# Fitting an antibody to a MazF family protein

A phenylalanine on a loop of the target lies where an antibody's heavy and light chains meet. That target is a MazF family transcriptional regulator from unclassified Candidatus Altiarchaeales, and the binder is an antibody Fv. All structures and binding outcomes here are computer predictions, not measurements.

Target sequence: MSTDYMQKDILLVKFPFTDFQGFKKRPVIVISNDEYNSKTLDLVVCAITSNLSYKDYSVLISNDDLDDGYLIKESLIKTSHIATISKRIVIKKIASLNDEKFKEVKENLRLLFKLSGADDKDTSQEGDD

Starting design: VH: EVKLLESGPGLVQPSQTLSLTCTVSGFSYTNNVASWVRQPPGKGLEWIAAISSEGITKYNSALKSRLSINRDTSKSQVFLKMNSLQTEDTAIYFCTRELVFTMVFYWGPGTMVTVSS VL: DIQMTQSPPSLSASLGDKVTITCQASQDVDVFVAWYQQKPGKAPRQLIRYSADLELGTPSRFSGSGSGRDFSFSISNVASEDIASYYCLQVYRGYTFGAGTKLEIK

Here is the predicted structure of the unmutated complex.
Amino acid sequence: MSTDYMQKDILLVKFPFTDFQGFKKRPVIVISNDEYNSKTLDLVVCAITSNLSYKDYSVLISNDDLDDGYLIKESLIKTSHIATISKRIVIKKIASLNDEKFKEVKENLRLLFKLSGADDKDTSQEGDD
Amino acid sequence: EVKLLESGPGLVQPSQTLSLTCTVSGFSYTNNVASWVRQPPGKGLEWIAAISSEGITKYNSALKSRLSINRDTSKSQVFLKMNSLQTEDTAIYFCTRELVFTMVFYWGPGTMVTVSS
Amino acid sequence: DIQMTQSPPSLSASLGDKVTITCQASQDVDVFVAWYQQKPGKAPRQLIRYSADLELGTPSRFSGSGSGRDFSFSISNVASEDIASYYCLQVYRGYTFGAGTKLEIK
Repeated sequence: MSTDYMQKDILLVKFPFTDFQGFKKRPVIVISNDEYNSKTLDLVVCAITSNLSYKDYSVLISNDDLDDGYLIKESLIKTSHIATISKRIVIKKIASLNDEKFKEVKENLRLLFKLSGADDKDTSQEGDD
Repeated sequence: EVKLLESGPGLVQPSQTLSLTCTVSGFSYTNNVASWVRQPPGKGLEWIAAISSEGITKYNSALKSRLSINRDTSKSQVFLKMNSLQTEDTAIYFCTRELVFTMVFYWGPGTMVTVSS
Repeated sequence: DIQMTQSPPSLSASLGDKVTITCQASQDVDVFVAWYQQKPGKAPRQLIRYSADLELGTPSRFSGSGSGRDFSFSISNVASEDIASYYCLQVYRGYTFGAGTKLEIK
């Protein structure tokens, strides 16, 4: 089994249907850090959707935001849709998000959980925990 | 701490309708599948009904004509109805919650239902 | 519905033995199989998810393997606390338990 999945990787995974008719392939982004990723059977991820009407706590991404790989459509990272998944349900890596865009993901997560951090660039919102 | 608790009638007569309620306390994730599983005395586990957070249902095909599962997300409750009870429906009935993406199930302690005249 | 054919229906083992239980799915269920332990009078406890991934708190002497239609569950170095019934569960399309395997220690 490959153990090389890294933070910011966009993966295609086997997501079970909630209509109980099997699974479909869904993209997710790895948000867990690489020490965690190398030592566990799991990854912590956020869901990705091509449905651009979703709003709060989302980050718009396109192919210009990738260091590697390719997305078929402009997509949203849904940072409030967090899951722990087994590496066994990963089909393949399809892309990697660049560092600049991943800063937006981290900021959305910080706001979602009301965290304060060293990377906080909005001082009016600092410490909003 | 997540806790599930089944409640039901205990003793019912044949041909009556079983009504069970599962209540979750603690925190609840909005994206979960709720299910009912039964176990007749001395026998194995049988999955009988499931309902998604969107309200999509799945029933054990052998029992489907007699079953109805529903949920009330505002009260964190899931309900099971089973029509036309027979003595073979005597079992412990468990409720479960599965967290989507994790394949992790929370189980209640079960409630005994005896179908007898 | 997908059937899960579990065998054997019962096992008798000595302490320290290795035992193996199998499940065969009637259709391809990929890796979407869990293994459960149930002690008398208790709710089932999940030991393994995704056919091979141990749950937190599951001793390393438990293992699982398989994908597609054929799945195995093993206990190495069987201990007295392992007396229980064991069930496979597919979650690929709906939900189906195997018939179960009772483990006794002789």

Binder residues are marked HC (heavy chain) or LC (light chain) and numbered sequentially along each chain. Unmarked residues belong to the target.

## The Phe20 loop and its surroundings

HC Ile56 rests against Asp19 and Phe20, and LC Phe32 against Lys14, Pro16 and Ile89. Is changing HC Ile56 to Val and LC Phe32 to Leu likely to harm binding?

Yes, harm is predicted, so the starting design stays. The valine keeps its contacts, but the leucine only grazes the target, and LC Ser51 loses its hydrogen bond to Arg88. An aromatic ring may fill the space at LC 32 better.

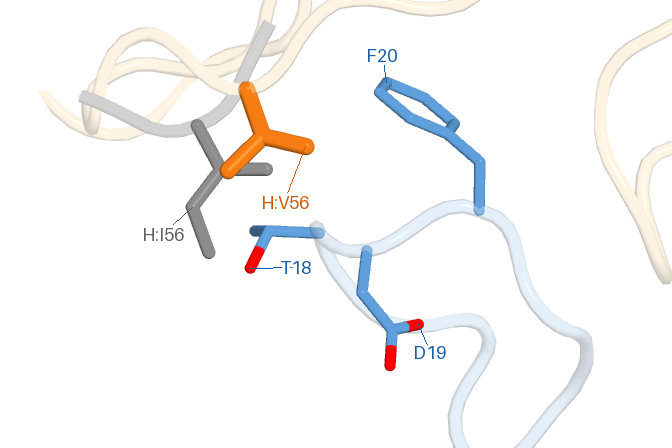
HC Ile56 to Val beside Thr18, Asp19 and Phe20, with the old side chain gray, the new one orange and target residues blue. Throughout, dashed lines are the polar contacts of just the one model drawn; the text follows the consensus of the predictions, so the two can differ.

HC Val33 touches Phe20, LC Ala52 touches Arg88, and LC Gly94 hydrogen-bonds to Phe20, backbone to backbone. If the design acquires HC Val33 to Tyr, LC Ala52 to Asp and LC Gly94 to Ile, which way does binding move?

Sharply downward, the prediction says, and the round is discarded. The variant cannot be placed reliably, so crowding around Phe20 is only a guess.

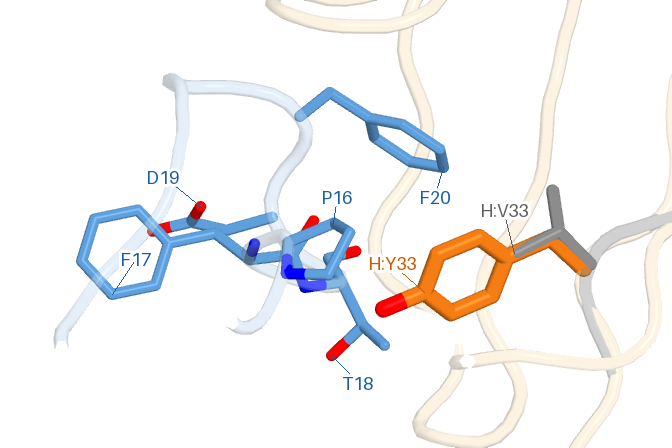
HC Val33 to Tyr, laid onto the earlier design's pose, near the target stretch from Pro16 to Phe20.

HC Phe101 lies against Phe15 and Ala83, HC Val104 has no lasting contact, and LC Arg93 hydrogen-bonds to Gln21's backbone. What do HC Phe101 to Gly, HC Val104 to Ile and LC Arg93 to Lys do to affinity?

They raise predicted affinity, and all are carried forward. The glycine skims Pro16, the isoleucine stays off the target, and the lysine meets Gln21 and Gly22, while LC Gly94 loses its hydrogen bond. These contacts do not explain the gain, though shedding a ring might help CDR-H3 settle.

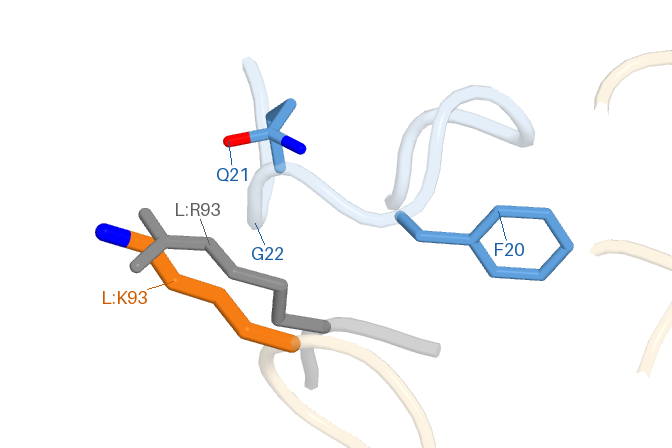
LC Arg93 to Lys beside Phe20, Gln21 and Gly22.

## The light chain's aromatic contacts

HC Ile51 brushes Phe20, HC Val100 touches Thr18, and LC Tyr50 covers Ser86, Arg88 and Ile89. How, briefly, do HC Ile51 to Thr, HC Val100 to Thr and LC Tyr50 to Asn change binding?

They erode modelled binding and are dropped. Both threonines preserve the old contacts. The asparagine retains a backbone hydrogen bond with Arg88 but gives up the ring's packing, a plausible cause of the decline. LC Asp53 also leaves Leu41, although LC Gly94 regains its bond.

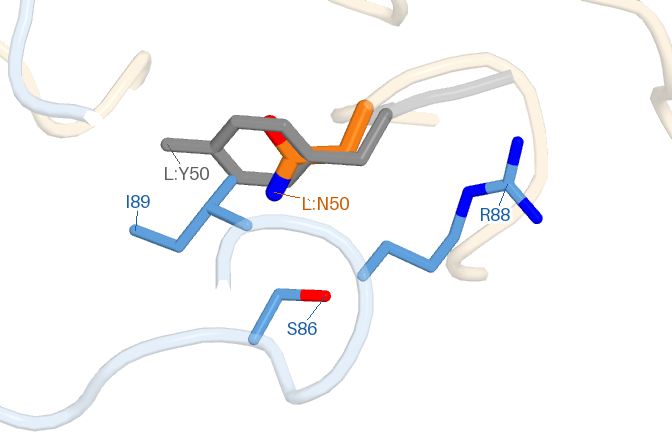
LC Tyr50 to Asn beside Ser86, Arg88 and Ile89.

LC Phe32 now meets Lys14 and Phe23, while LC Gly94 grazes Phe20 and LC Tyr95 leans on it. Are LC Phe32 to Trp, LC Gly94 to Ser and LC Tyr95 to Phe likely to be harmful?

Yes, binding is expected to weaken, and none is kept. The tryptophan reaches Pro16, Phe23 and Ile89, but the other new residues make little or no contact, and LC Tyr92 lets go of Gly22. CDR-L3 may be slipping off the target loop.

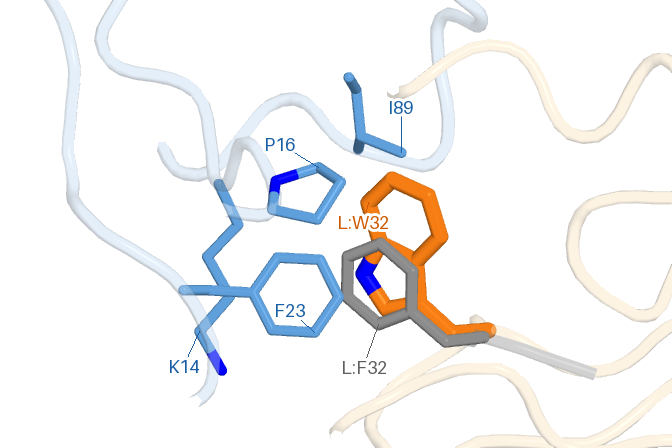
LC Phe32 to Trp among Lys14, Pro16, Phe23 and Ile89.

## From Thr18 to Phe23, and the neighboring strands

HC Ser52 only brushes Thr18 and Phe20, and HC Thr102 has no stable partner. Suppose the best design so far acquires HC Ser52 to Asn and HC Thr102 to Ile: where does binding go?

Upward, by prediction, and both replacements stay. The asparagine hydrogen-bonds to Thr18, the isoleucine nestles against Thr84 and Ile85, and HC Gly101 gains a backbone hydrogen bond with Ser86. LC Asp53 loses its own bond to Ser86 but escapes the like charge of Asp42. Longer polar reach and added hydrophobic packing could both contribute.

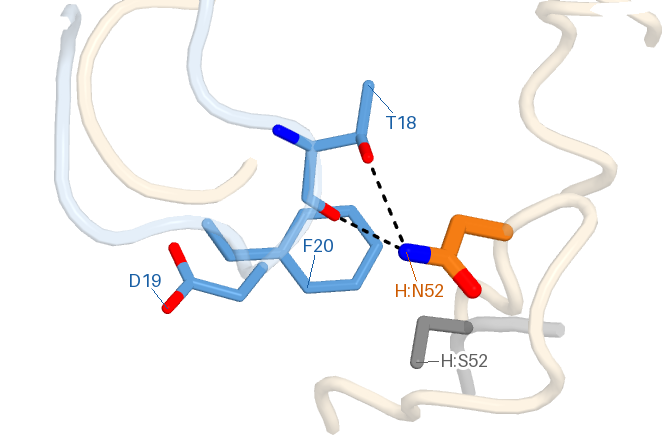
HC Ser52 to Asn beside Thr18, Asp19 and Phe20.

HC Thr57 skims Phe20, while LC Tyr92 lies against Gly22 and Phe23 and shares a backbone hydrogen bond with Gly22. What do HC Thr57 to Ile and LC Tyr92 to Phe do to affinity?

They leave computed affinity about the same and are not adopted. The contacts persist, suggesting that the tyrosine's hydroxyl adds little.

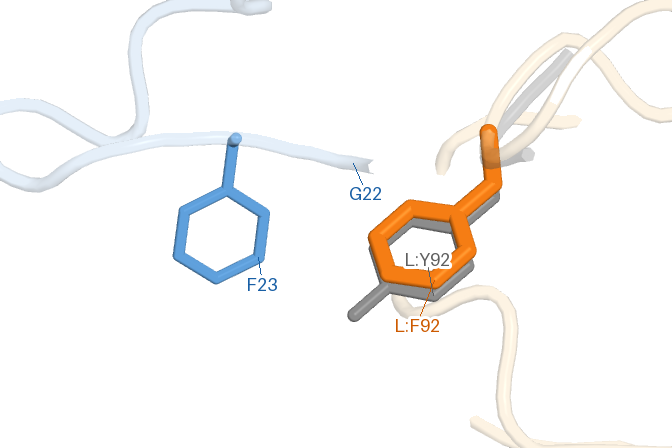
LC Tyr92 to Phe beside Gly22 and Phe23.

HC Ala50 touches Phe20, HC Asn52 bonds to Thr18, and LC Arg49 forms a salt bridge with Asp42. How do HC Ala50 to Ile, HC Asn52 to Met and LC Arg49 to Met change binding?

They severely erode predicted binding and are rejected. No trustworthy structure emerges. Methionine cannot reproduce those polar interactions, and isoleucine may crowd Phe20, but the cause remains uncertain.

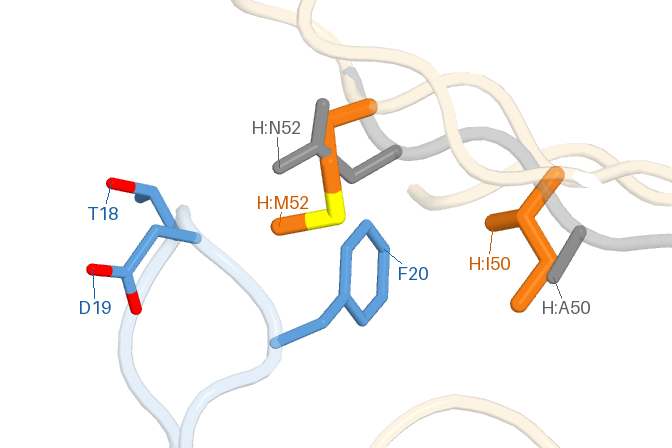
HC Asn52 to Met and HC Ala50 to Ile near Thr18, Asp19 and Phe20.

HC Ile51 still grazes Phe20, LC Glu55 has no regular contact, and LC Tyr92 holds Gly22 and Phe23. Are HC Ile51 to Leu, LC Glu55 to Met and LC Tyr92 to Phe likely to hurt binding?

No, they are predicted to help, giving a new best design so far. Their own contacts are unchanged. However, HC Asn52 shifts toward Phe20, holding Thr18 only by its backbone, while HC Glu54 and HC Ile56 close on Thr18. The benefit may come indirectly, from a repositioned CDR-H2.

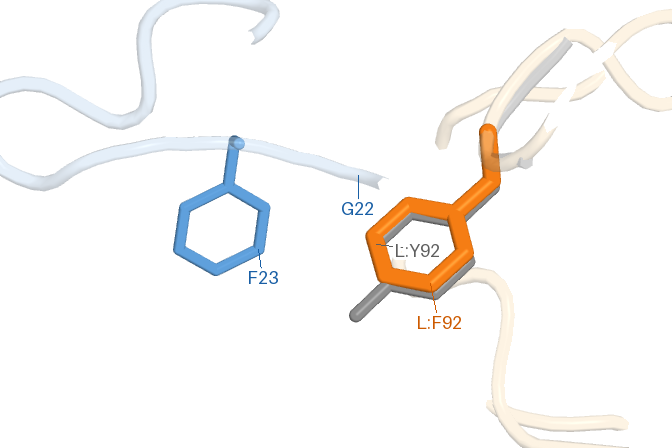
LC Tyr92 to Phe with the target's Gly22 and Phe23.

HC Leu51 skims Phe20, and LC Phe92 covers Gly22 and Phe23. If this design takes on HC Leu51 to Lys and LC Phe92 to Thr, which direction does binding move?

Downward in the model, so neither stays. The lysine still skims Phe20. The threonine keeps the backbone bond to Gly22 but loses the packing, which suggests that a ring beside Phe23 is valuable.

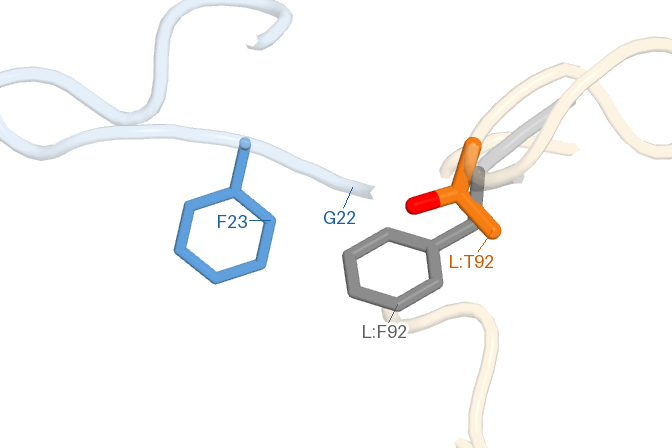
LC Phe92 to Thr beside Gly22 and Phe23.

HC Thr30 makes no lasting contact, and LC Tyr95 rests on Phe20. What do HC Thr30 to His and LC Tyr95 to Ile do to affinity?

Expected affinity hardly changes, and the pair is set aside. Neither new residue holds the target, so this particular contact with Phe20 appears dispensable.

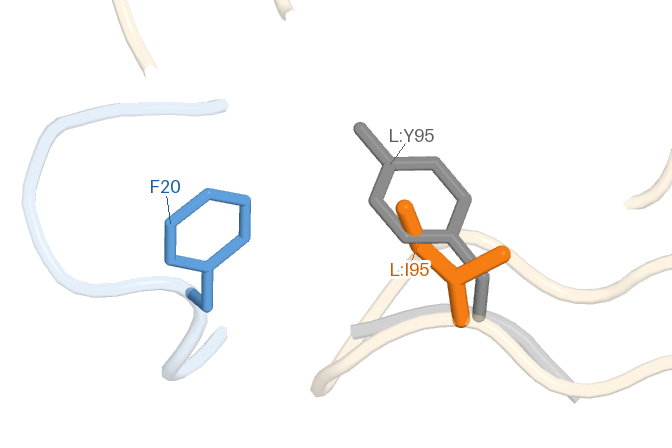
LC Tyr95 to Ile near Phe20.

## The surface from Ala83 to Arg88

HC Gly101 and LC Gly94 now form backbone hydrogen bonds with Ser86 and Phe20, respectively, and LC Leu54 brushes Leu41. How do HC Gly101 to Tyr, LC Leu54 to Tyr and LC Gly94 to Glu alter binding?

They erode computed binding and are left behind. HC Tyr101 keeps its bond and adds Phe15, Pro16, Ala83 and Ile85, while LC Tyr54 remains marginal. LC Glu94 loses the Phe20 bond, and HC Val100 leaves Phe15. Bulk in place of glycine may disturb the loops more than extra packing repays.

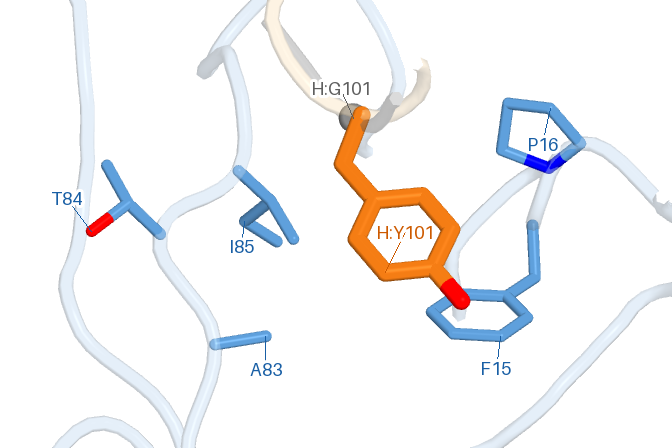
HC Gly101 to Tyr among Phe15, Pro16, Ala83, Thr84 and Ile85.

HC Ile102 sits against Thr84 and Ile85, LC Asp30 touches Phe23 and forms a salt bridge with Lys14, and LC Ala52 grazes Arg88. Are HC Ile102 to Val, LC Asp30 to Ala and LC Ala52 to Ser likely to harm binding?

Yes, the predicted loss is large, and the design stays as it is. The valine keeps its partners and the serine hydrogen-bonds to Arg88, but the alanine scarcely reaches Lys14. Losing the aspartate's charge pairing and packing is the likeliest explanation.

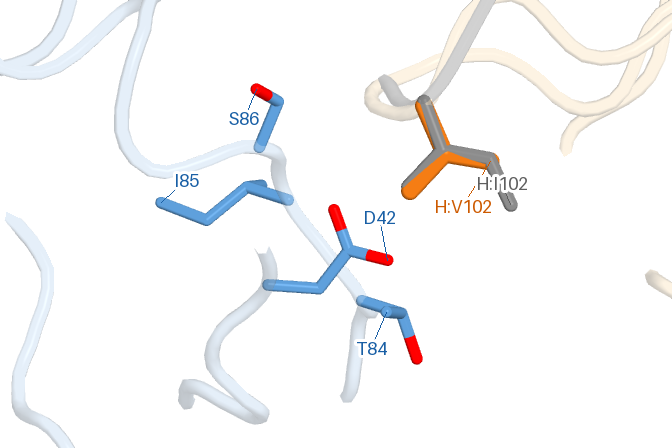
HC Ile102 to Val near Asp42, Thr84, Ile85 and Ser86.

LC Ala52 lies at the edge of Arg88, and LC Asp53 contacts Leu41 and Arg88. Given LC Ala52 to Tyr and LC Asp53 to Leu, which way does binding move?

Steeply downward, by prediction, so both are dropped. The tyrosine meets Arg88, the leucine retains only Leu41, and HC Ile56 leaves Thr18. Removing a negative charge beside arginine may be costly, as may the added bulk.

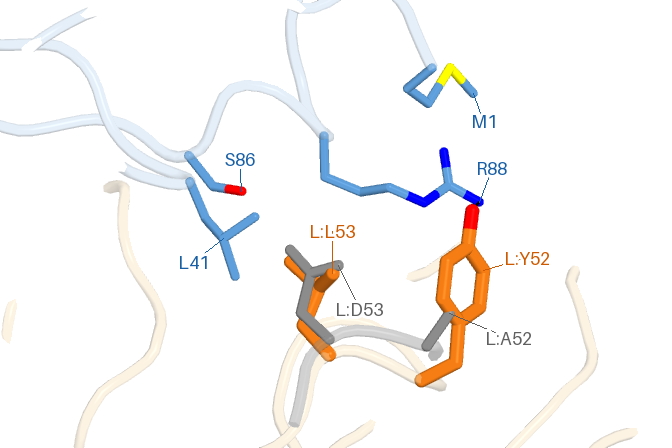
LC Asp53 to Leu and LC Ala52 to Tyr near Leu41, Ser86 and Arg88.

## The whole interface

The overall best design is predicted to bind far better than the start. Its HC carries Ile51 to Leu, Ser52 to Asn, Phe101 to Gly, Thr102 to Ile and Val104 to Ile. Its LC carries Glu55 to Met, Tyr92 to Phe and Arg93 to Lys.

Final design: VH: EVKLLESGPGLVQPSQTLSLTCTVSGFSYTNNVASWVRQPPGKGLEWIAALNSEGITKYNSALKSRLSINRDTSKSQVFLKMNSLQTEDTAIYFCTRELVGIMIFYWGPGTMVTVSS VL: DIQMTQSPPSLSASLGDKVTITCQASQDVDVFVAWYQQKPGKAPRQLIRYSADLMLGTPSRFSGSGSGRDFSFSISNVASEDIASYYCLQVFKGYTFGAGTKLEIK

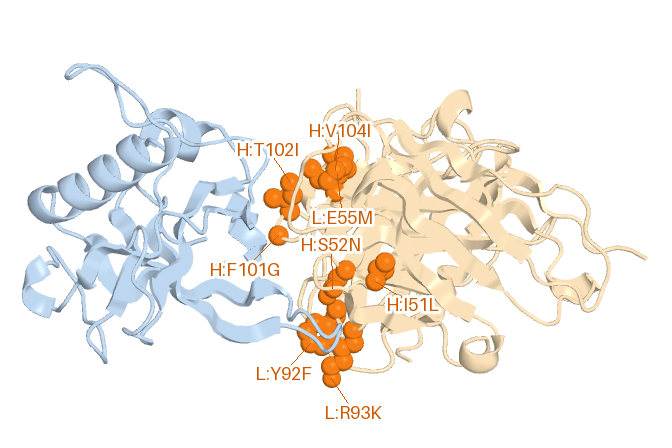
The final complex, with the target pale blue, the binder pale orange and side chains that differ from the start as orange spheres.

Because replacements come in groups, lessons about single positions are inferences. The predictions favor complementary charges: LC Asp30 by Lys14, LC Arg49 by Asp42 and LC Asp53 by Arg88. They favor aromatic rings at LC 32, LC 50 and LC 92, covering Phe23 and the surface around Ile89. They also prefer asparagine at HC 52 to bond with Thr18, and glycine at HC 101 followed by a branched hydrophobic residue against Thr84 and Ile85.

Around Phe20, the predictions favor keeping HC Val33, HC Ala50 and LC Gly94 small. They weigh against enlarging these residues, neutralizing the charged partners, or trading those aromatic rings for smaller side chains.